Nanobody design against bacterial XerD

A helix-borne tryptophan stands out in this patch of XerD, a bacterial site-specific recombinase, among histidines, tyrosines and other polar side chains. All structures and outcomes here come from computation, and none is measured.

Target sequence: MVTKFQKFLEKSDLSKSTVTSYVWTINHFLTQYEKIDKENLLAYKGYLIEHFKPQTVNLRLQALNKYLEFISKERLKLKFVKVQQKTSSKMLSAMQITSS

Starting nanobody: QVKLEESGGGLVQAGGSLRLSCAASGSISSIRLIGWFRQAPGKEREFVADISWNGEITYYADSVKGRFTIYRDNYKNTVYLQMNSLKPEDTAVYYCNARIRDGRKDYWGQGTQVTVSS

Here is the predicted structure of the unmutated complex.
Amino acid sequence: MVTKFQKFLEKSDLSKSTVTSYVWTINHFLTQYEKIDKENLLAYKGYLIEHFKPQTVNLRLQALNKYLEFISKERLKLKFVKVQQKTSSKMLSAMQITSS
Amino acid sequence: QVKLEESGGGLVQAGGSLRLSCAASGSISSIRLIGWFRQAPGKEREFVADISWNGEITYYADSVKGRFTIYRDNYKNTVYLQMNSLKPEDTAVYYCNARIRDGRKDYWGQGTQVTVSS
Repeated sequence: MVTKFQKFLEKSDLSKSTVTSYVWTINHFLTQYEKIDKENLLAYKGYLIEHFKPQTVNLRLQALNKYLEFISKERLKLKFVKVQQKTSSKMLSAMQITSS
Repeated sequence: QVKLEESGGGLVQAGGSLRLSCAASGSISSIRLIGWFRQAPGKEREFVADISWNGEITYYADSVKGRFTIYRDNYKNTVYLQMNSLKPEDTAVYYCNARIRDGRKDYWGQGTQVTVSS
């Protein structure tokens, strides 16, 4: 199933690193949980929140939600966590000039 | 009921190496994921690395990639964290952590101190 998911992702506009990260996330979830259901997905989300920064949590949740779409279980999709905005409009303008 | 015992911490100069060990006992057949977190004074506990119990899947925090290696001894119930090119920023108490099949909670060791002097 995860091999089929990887092939599905490779046919999309996702970068190679994103495909690798998504596949890794699904394997990481399945290492801990045998069944893909709401209870186990929420437990994994709780694990992510407890141990990782919000941006990383949301990256992993996005991977899980994509997998749920792939296996036709969209109703189990997980809500993202709130990411704190630390950058003002003025600072964002400066960052845009130097980074992108 | 999983019991974790860390060892191998200590004082080391910047650029040096240490190897941490985590020995698991108790209901070890239920373990699925085992790894390391660390906590520096005044900071939140952060993820370092983990490995699946069968040894096939590893994950590293960005701050330690390329310097730290997690591995399991196939005939021991022990997970190792090889820490190379240590920096003062790596100074922390390192905690072993395990998760069991379909688990809802973490199992923690007592912690082992790693101190990296400049």

Numbering runs sequentially along each chain, without an antibody scheme. Each round makes replacements in the baseline, the best binder so far. Target residues are marked as XerD's; all others are the nanobody's.

1. Q: Do Y59R and R101K improve, impair or maintain binding? A: They likely impair it greatly. In the baseline, Tyr59 in CDR2 rests on XerD's Trp24, and Arg101 in CDR3 on XerD's Glu34. The variant has no reliable pose, so losing the ring beside the tryptophan is only a possible cause.

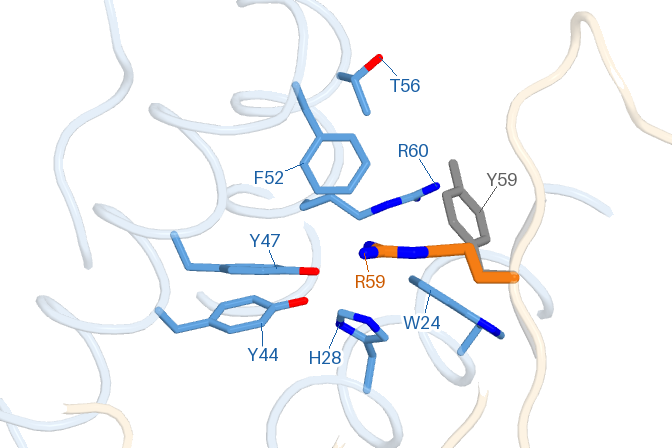
Y59R near XerD's Trp24 and His28, with the old side chain gray, the new one orange and target residues blue. The close-ups each come from a single predicted structure, whose polar contacts are dashed; only those that persist from model to model count as bonds in the text.

2. Q: Gain, loss or no change from Y59F, D102N and E at position 106 (D106E)? A: A predicted gain, giving a new baseline. Phe59 reaches beyond XerD's Trp24 to its Asn27 and His28, and framework Phe47 also meets that tryptophan. Asn102 keeps the hydrogen bonds to the backbone of XerD's Gln32 and Glu34 while shedding a negative charge beside that glutamate, plausibly easing repulsion. Glu106 in CDR3 still bonds to XerD's His51. The three share the credit.

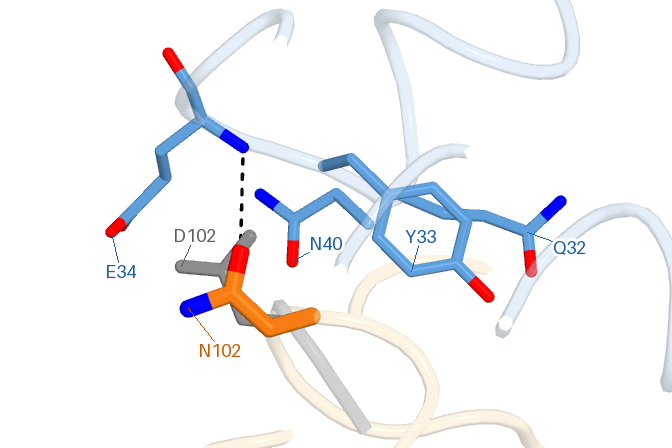
D102N beside XerD's Gln32, Tyr33 and Glu34.

3. Q: Do R99V and G103E, both in CDR3, weaken or strengthen the grip? A: They weaken it sharply in the model. Arg99 hydrogen-bonds to XerD's Gln32 and Tyr33 and lies against its Tyr47; short, nonpolar valine reaches only the glutamine. Glu103 finds no lasting partner, and Asn102 loses both backbone links, suggesting a disturbed loop.

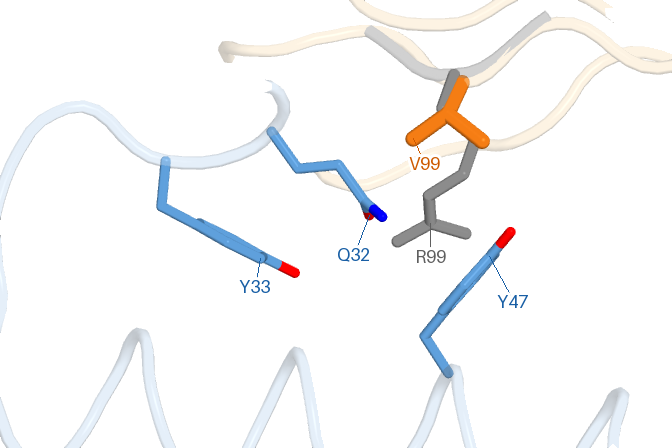
R99V with XerD's Gln32, Tyr33 and Tyr47.

4. Q: Would you keep or drop the R101Y, R104A variant? A: Drop it; predicted binding suffers badly. Tyr101 swaps a salt bridge with XerD's Glu34 for a neutral hydrogen bond, and Ala104 gives up faint CDR3 contacts around XerD's Glu39. Removing two positive charges near these acids may be costly.

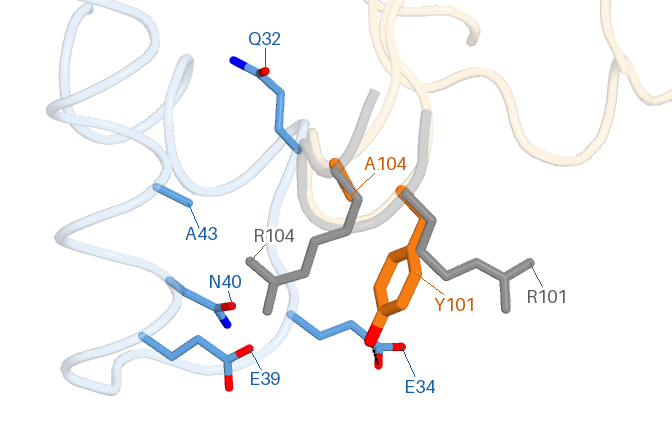
R101Y and R104A near XerD's Glu34, Glu39 and Asn40.

5. Q: Estimate the effect of S52N, N102Q and R104N. A: They likely impair binding severely, and no dependable pose emerges. Ser52 in CDR2 and Arg104 only graze the target in the baseline. Glutamine's extra carbon might spoil the fit of position 102 against XerD's backbone, but the replacements cannot be separated.

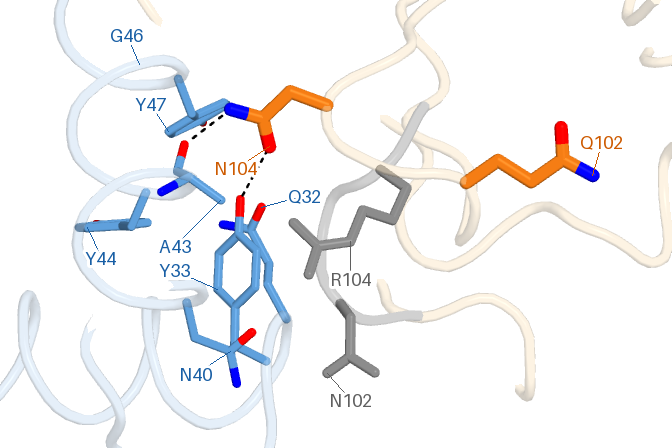
R104N and N102Q near XerD's Gln32, Tyr33 and Asn40.

6. Q: Gain, loss or no change from N102L, G103F and E106N? A: A large computed loss, with the pose unresolved. Leucine cannot form side-chain hydrogen bonds, phenylalanine adds bulk where Gly103 skims XerD's Gln32 and Tyr33, and Asn106 may be a poorer partner for XerD's His51. Any could contribute.

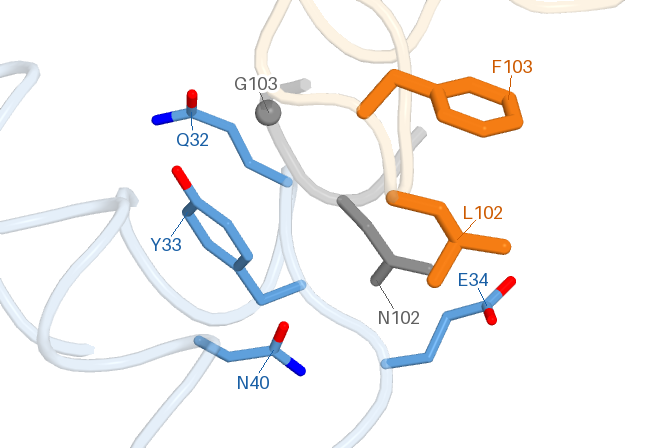
N102L and G103F beside XerD's Gln32, Tyr33 and Glu34.

7. Q: Is the grip weaker or stronger with R32M and R99V? A: Much weaker, the model predicts, and it settles on no pose. Arg32 in CDR1 only brushes the target, whereas Arg99 engages XerD's Gln32, Tyr33 and Tyr47. Valine recurs from round 3, making it the likelier culprit.

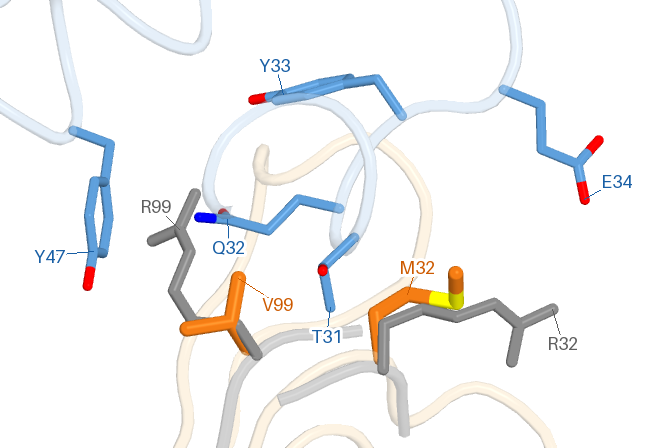
R99V and R32M near XerD's Gln32, Glu34 and Tyr47.

8. Q: Keep or drop F59Y with N102R and E106G? A: Drop it; expected binding falls steeply. These alter the ring on XerD's Trp24, put a long cation at the backbone pairing, and remove the side chain bonded to XerD's His51. Without a trustworthy pose, the cause stays open.

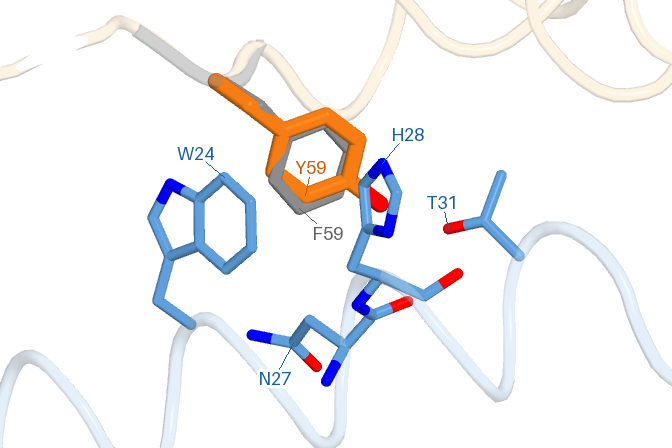
F59Y beside XerD's Trp24, Asn27 and His28.

9. Q: Do F59N, R101H and N102V improve, impair or maintain binding? A: They likely impair it heavily, leaving the pose uncertain. Asparagine offers no ring to XerD's Trp24, mostly neutral histidine is a poor salt-bridge partner for XerD's Glu34, and branched valine may distort the backbone pairing.

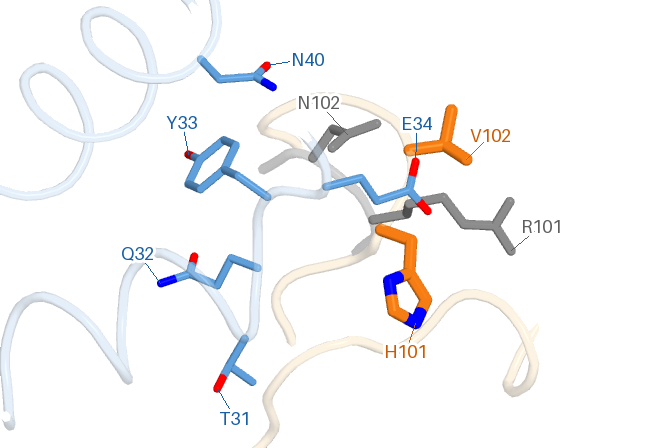
N102V and R101H near XerD's Gln32 and Glu34.

10. Q: Gain, loss or no change from N54S and F59Y? A: A large predicted loss. Position 54 in CDR2 makes no lasting contact either way. Tyr59 adds hydrogen bonds to XerD's Thr31 and nearby backbone, but stops packing on its Asn27, while Phe47 leaves its Trp24. Accommodating the hydroxyl may cost more than those bonds return.

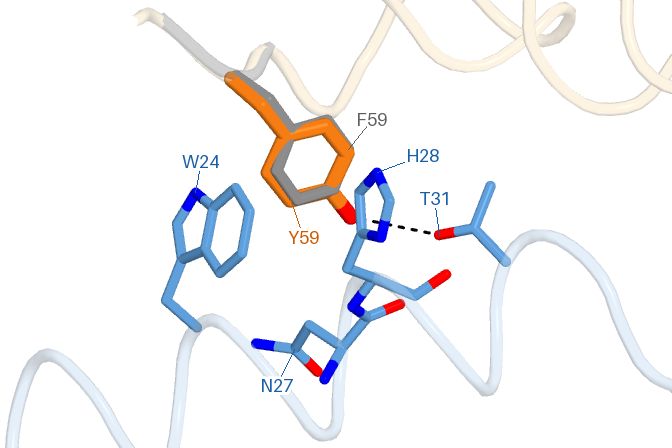
F59Y with XerD's Trp24, Asn27, His28 and Thr31.

11. Q: Do S52T and I100F weaken or strengthen the grip? A: They weaken it in the model. Thr52 grazes XerD's Thr31 as serine does, and Phe100 in CDR3 loses a faint touch on XerD's Gln32. Leu33, Arg99 and Arg101 each lose packing, despite gains elsewhere, so the added bulk may shift neighbors.

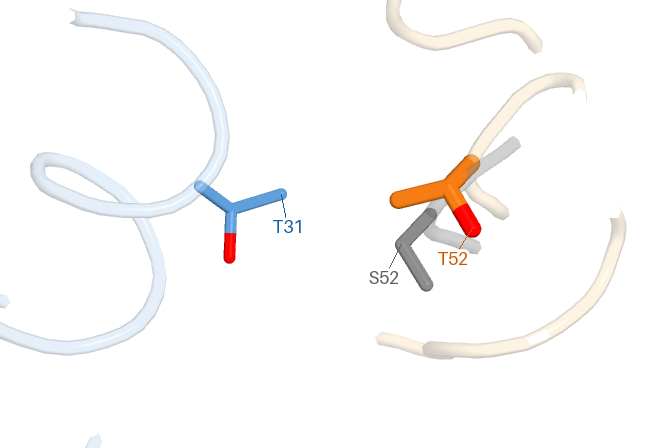
S52T beside XerD's Thr31.

12. Q: Would you keep or drop L33I with F59Y? A: Drop it; computed binding suffers greatly. Ile33 in CDR1 retains XerD's Thr31 and Gln32 but loses its His28. Tyr59 keeps the ring's packing partners and again bonds to XerD's Thr31. The contacts alone hardly explain so large a fall.

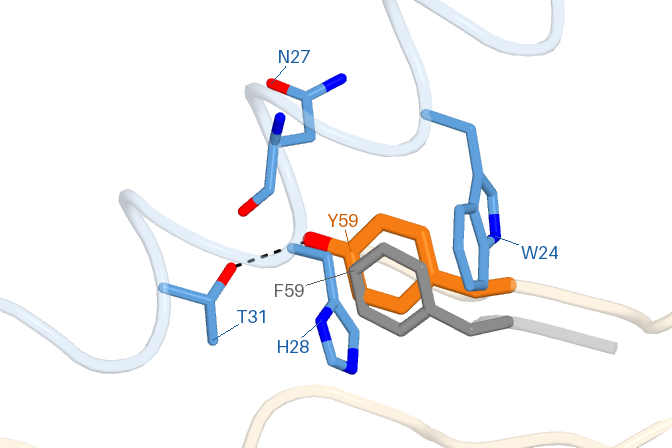
F59Y against XerD's Trp24, Asn27, His28 and Thr31.

13. Q: Estimate the effect of L33I and I57M. A: They likely improve binding, and become the baseline. Ile33 behaves as before, while flexible Met57 in CDR2 settles on XerD's Asn27, where isoleucine only brushes its Thr31. Asn102 gains packing on XerD's Tyr33 as Arg99 loses its bond there. Since L33I appears in both, this hints that Tyr59 hurts round 12, that Met57 helps here, or both.

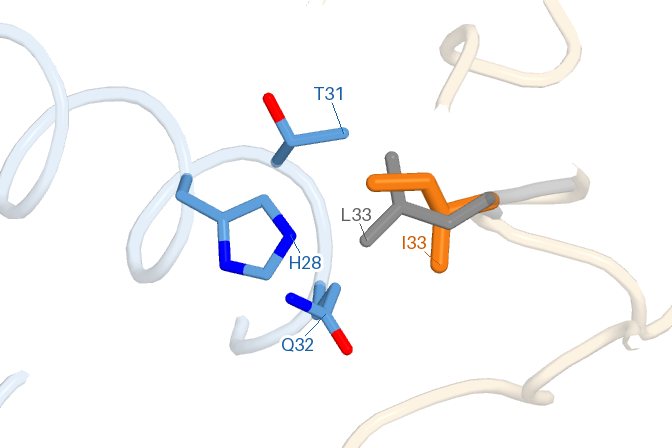
L33I near XerD's His28, Thr31 and Gln32.

14. Q: Gain, loss or no change from R104N and E106D? A: A large modelled loss. Asp106 still bonds to XerD's His51 and sits near its like-charged Glu50. Asn104 trades one faint contact for another, yet Arg101 and Asn102 lose contacts with XerD's Glu34. Arg104 may support the loop or complement the nearby acids.

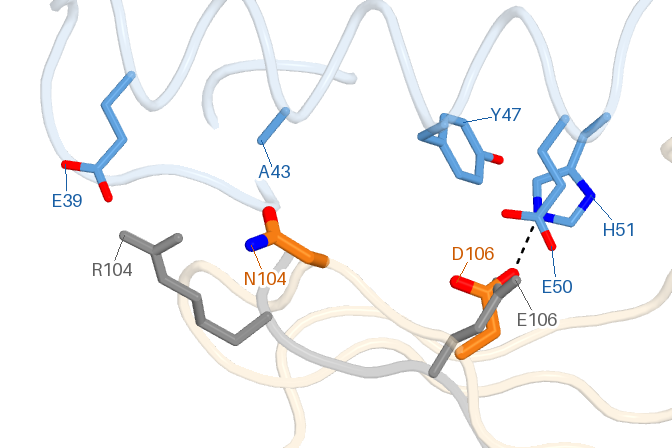
E106D and R104N near XerD's Glu39, Glu50 and His51.

15. Q: Is the grip weaker or stronger with R32K and I100Q? A: Stronger, by prediction, so both enter the baseline. Lys32 keeps the positive charge and light touches on XerD's Thr31 and Gln32; Gln100, like isoleucine, only skims that glutamine. The contacts do not account for the gain.

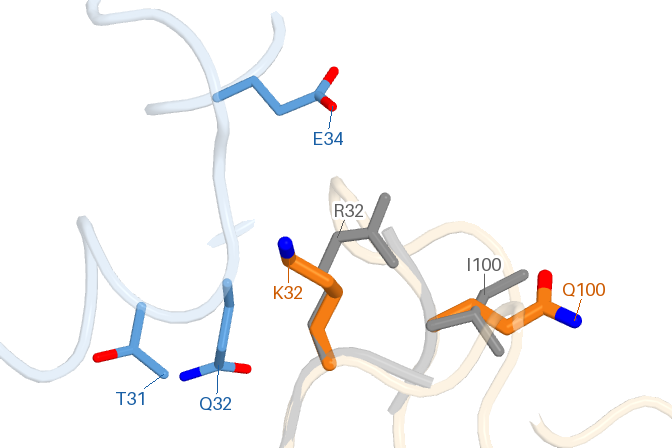
R32K and I100Q near XerD's Thr31, Gln32 and Glu34.

16. Q: Keep or drop R99F with N102G? A: Drop it; predicted binding falls far, and no convincing pose remains. Phenylalanine cannot supply Arg99's hydrogen bond to XerD's Gln32. Glycine removes a side chain that now meets XerD's Tyr33, Glu34 and Asn40, and may loosen the loop.

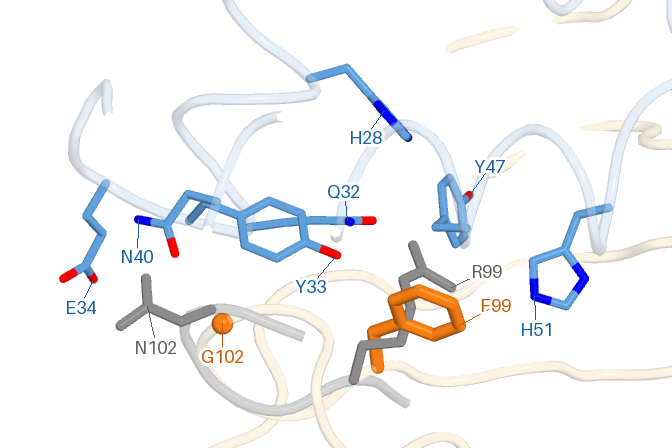
N102G and R99F near XerD's Gln32, Glu34 and Tyr47.

17. Q: Do K32R, E56K and F59Y improve, impair or maintain binding? A: They likely impair it greatly. Arg32 gains a salt bridge to XerD's Glu34, and position 56 in CDR2 stays out of steady contact. Tyr59 again bonds to XerD's Thr31 and gives up packing on its Asn27. The hydroxyl is the recurring suspect, though never tested alone.

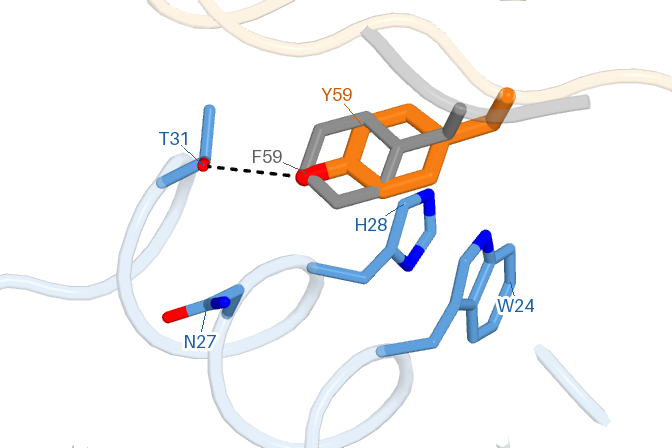
F59Y near XerD's Trp24, His28 and Thr31.

The best design is the round 15 baseline, predicted to bind far better than the start, with a confidently modelled interface. It carries R32K, L33I, I57M, Y59F, I100Q, D102N and D106E.

Final nanobody: QVKLEESGGGLVQAGGSLRLSCAASGSISSIKIIGWFRQAPGKEREFVADISWNGEMTFYADSVKGRFTIYRDNYKNTVYLQMNSLKPEDTAVYYCNARQRNGRKEYWGQGTQVTVSS

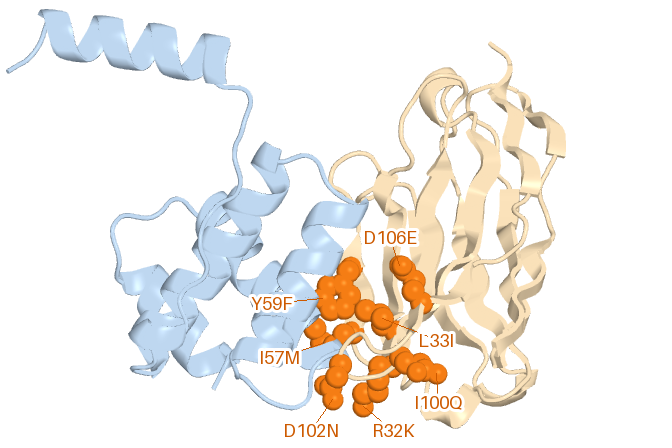
The final complex, with XerD pale blue, the nanobody pale orange and changed side chains as orange spheres.

What does XerD want? The predictions favor nonpolar cover for its helix bearing Trp24, Asn27, His28, Thr31 and Gln32, supplied by the binder's Phe59, Phe47, Met57 and Ile33, with Asp50 hydrogen-bonding to the histidine. Framework Phe37 and Trp108 enclose XerD's His51, which Glu106 also bonds.

In CDR3 they favor long, polar Arg99 between XerD's Gln32 and Tyr47, positive Arg101 for its Glu34, and small, neutral Asn102 against its backbone. Gly103 and Arg104 seem worth retaining despite their slight contacts.

They disfavor tyrosine at 59, hydrophobic replacements at 99 or 102, and bulk at 100 or 103. Because replacements always come in groups, each preference is an inference, and extra hydrogen bonds or salt bridges alone do not ensure better predicted binding.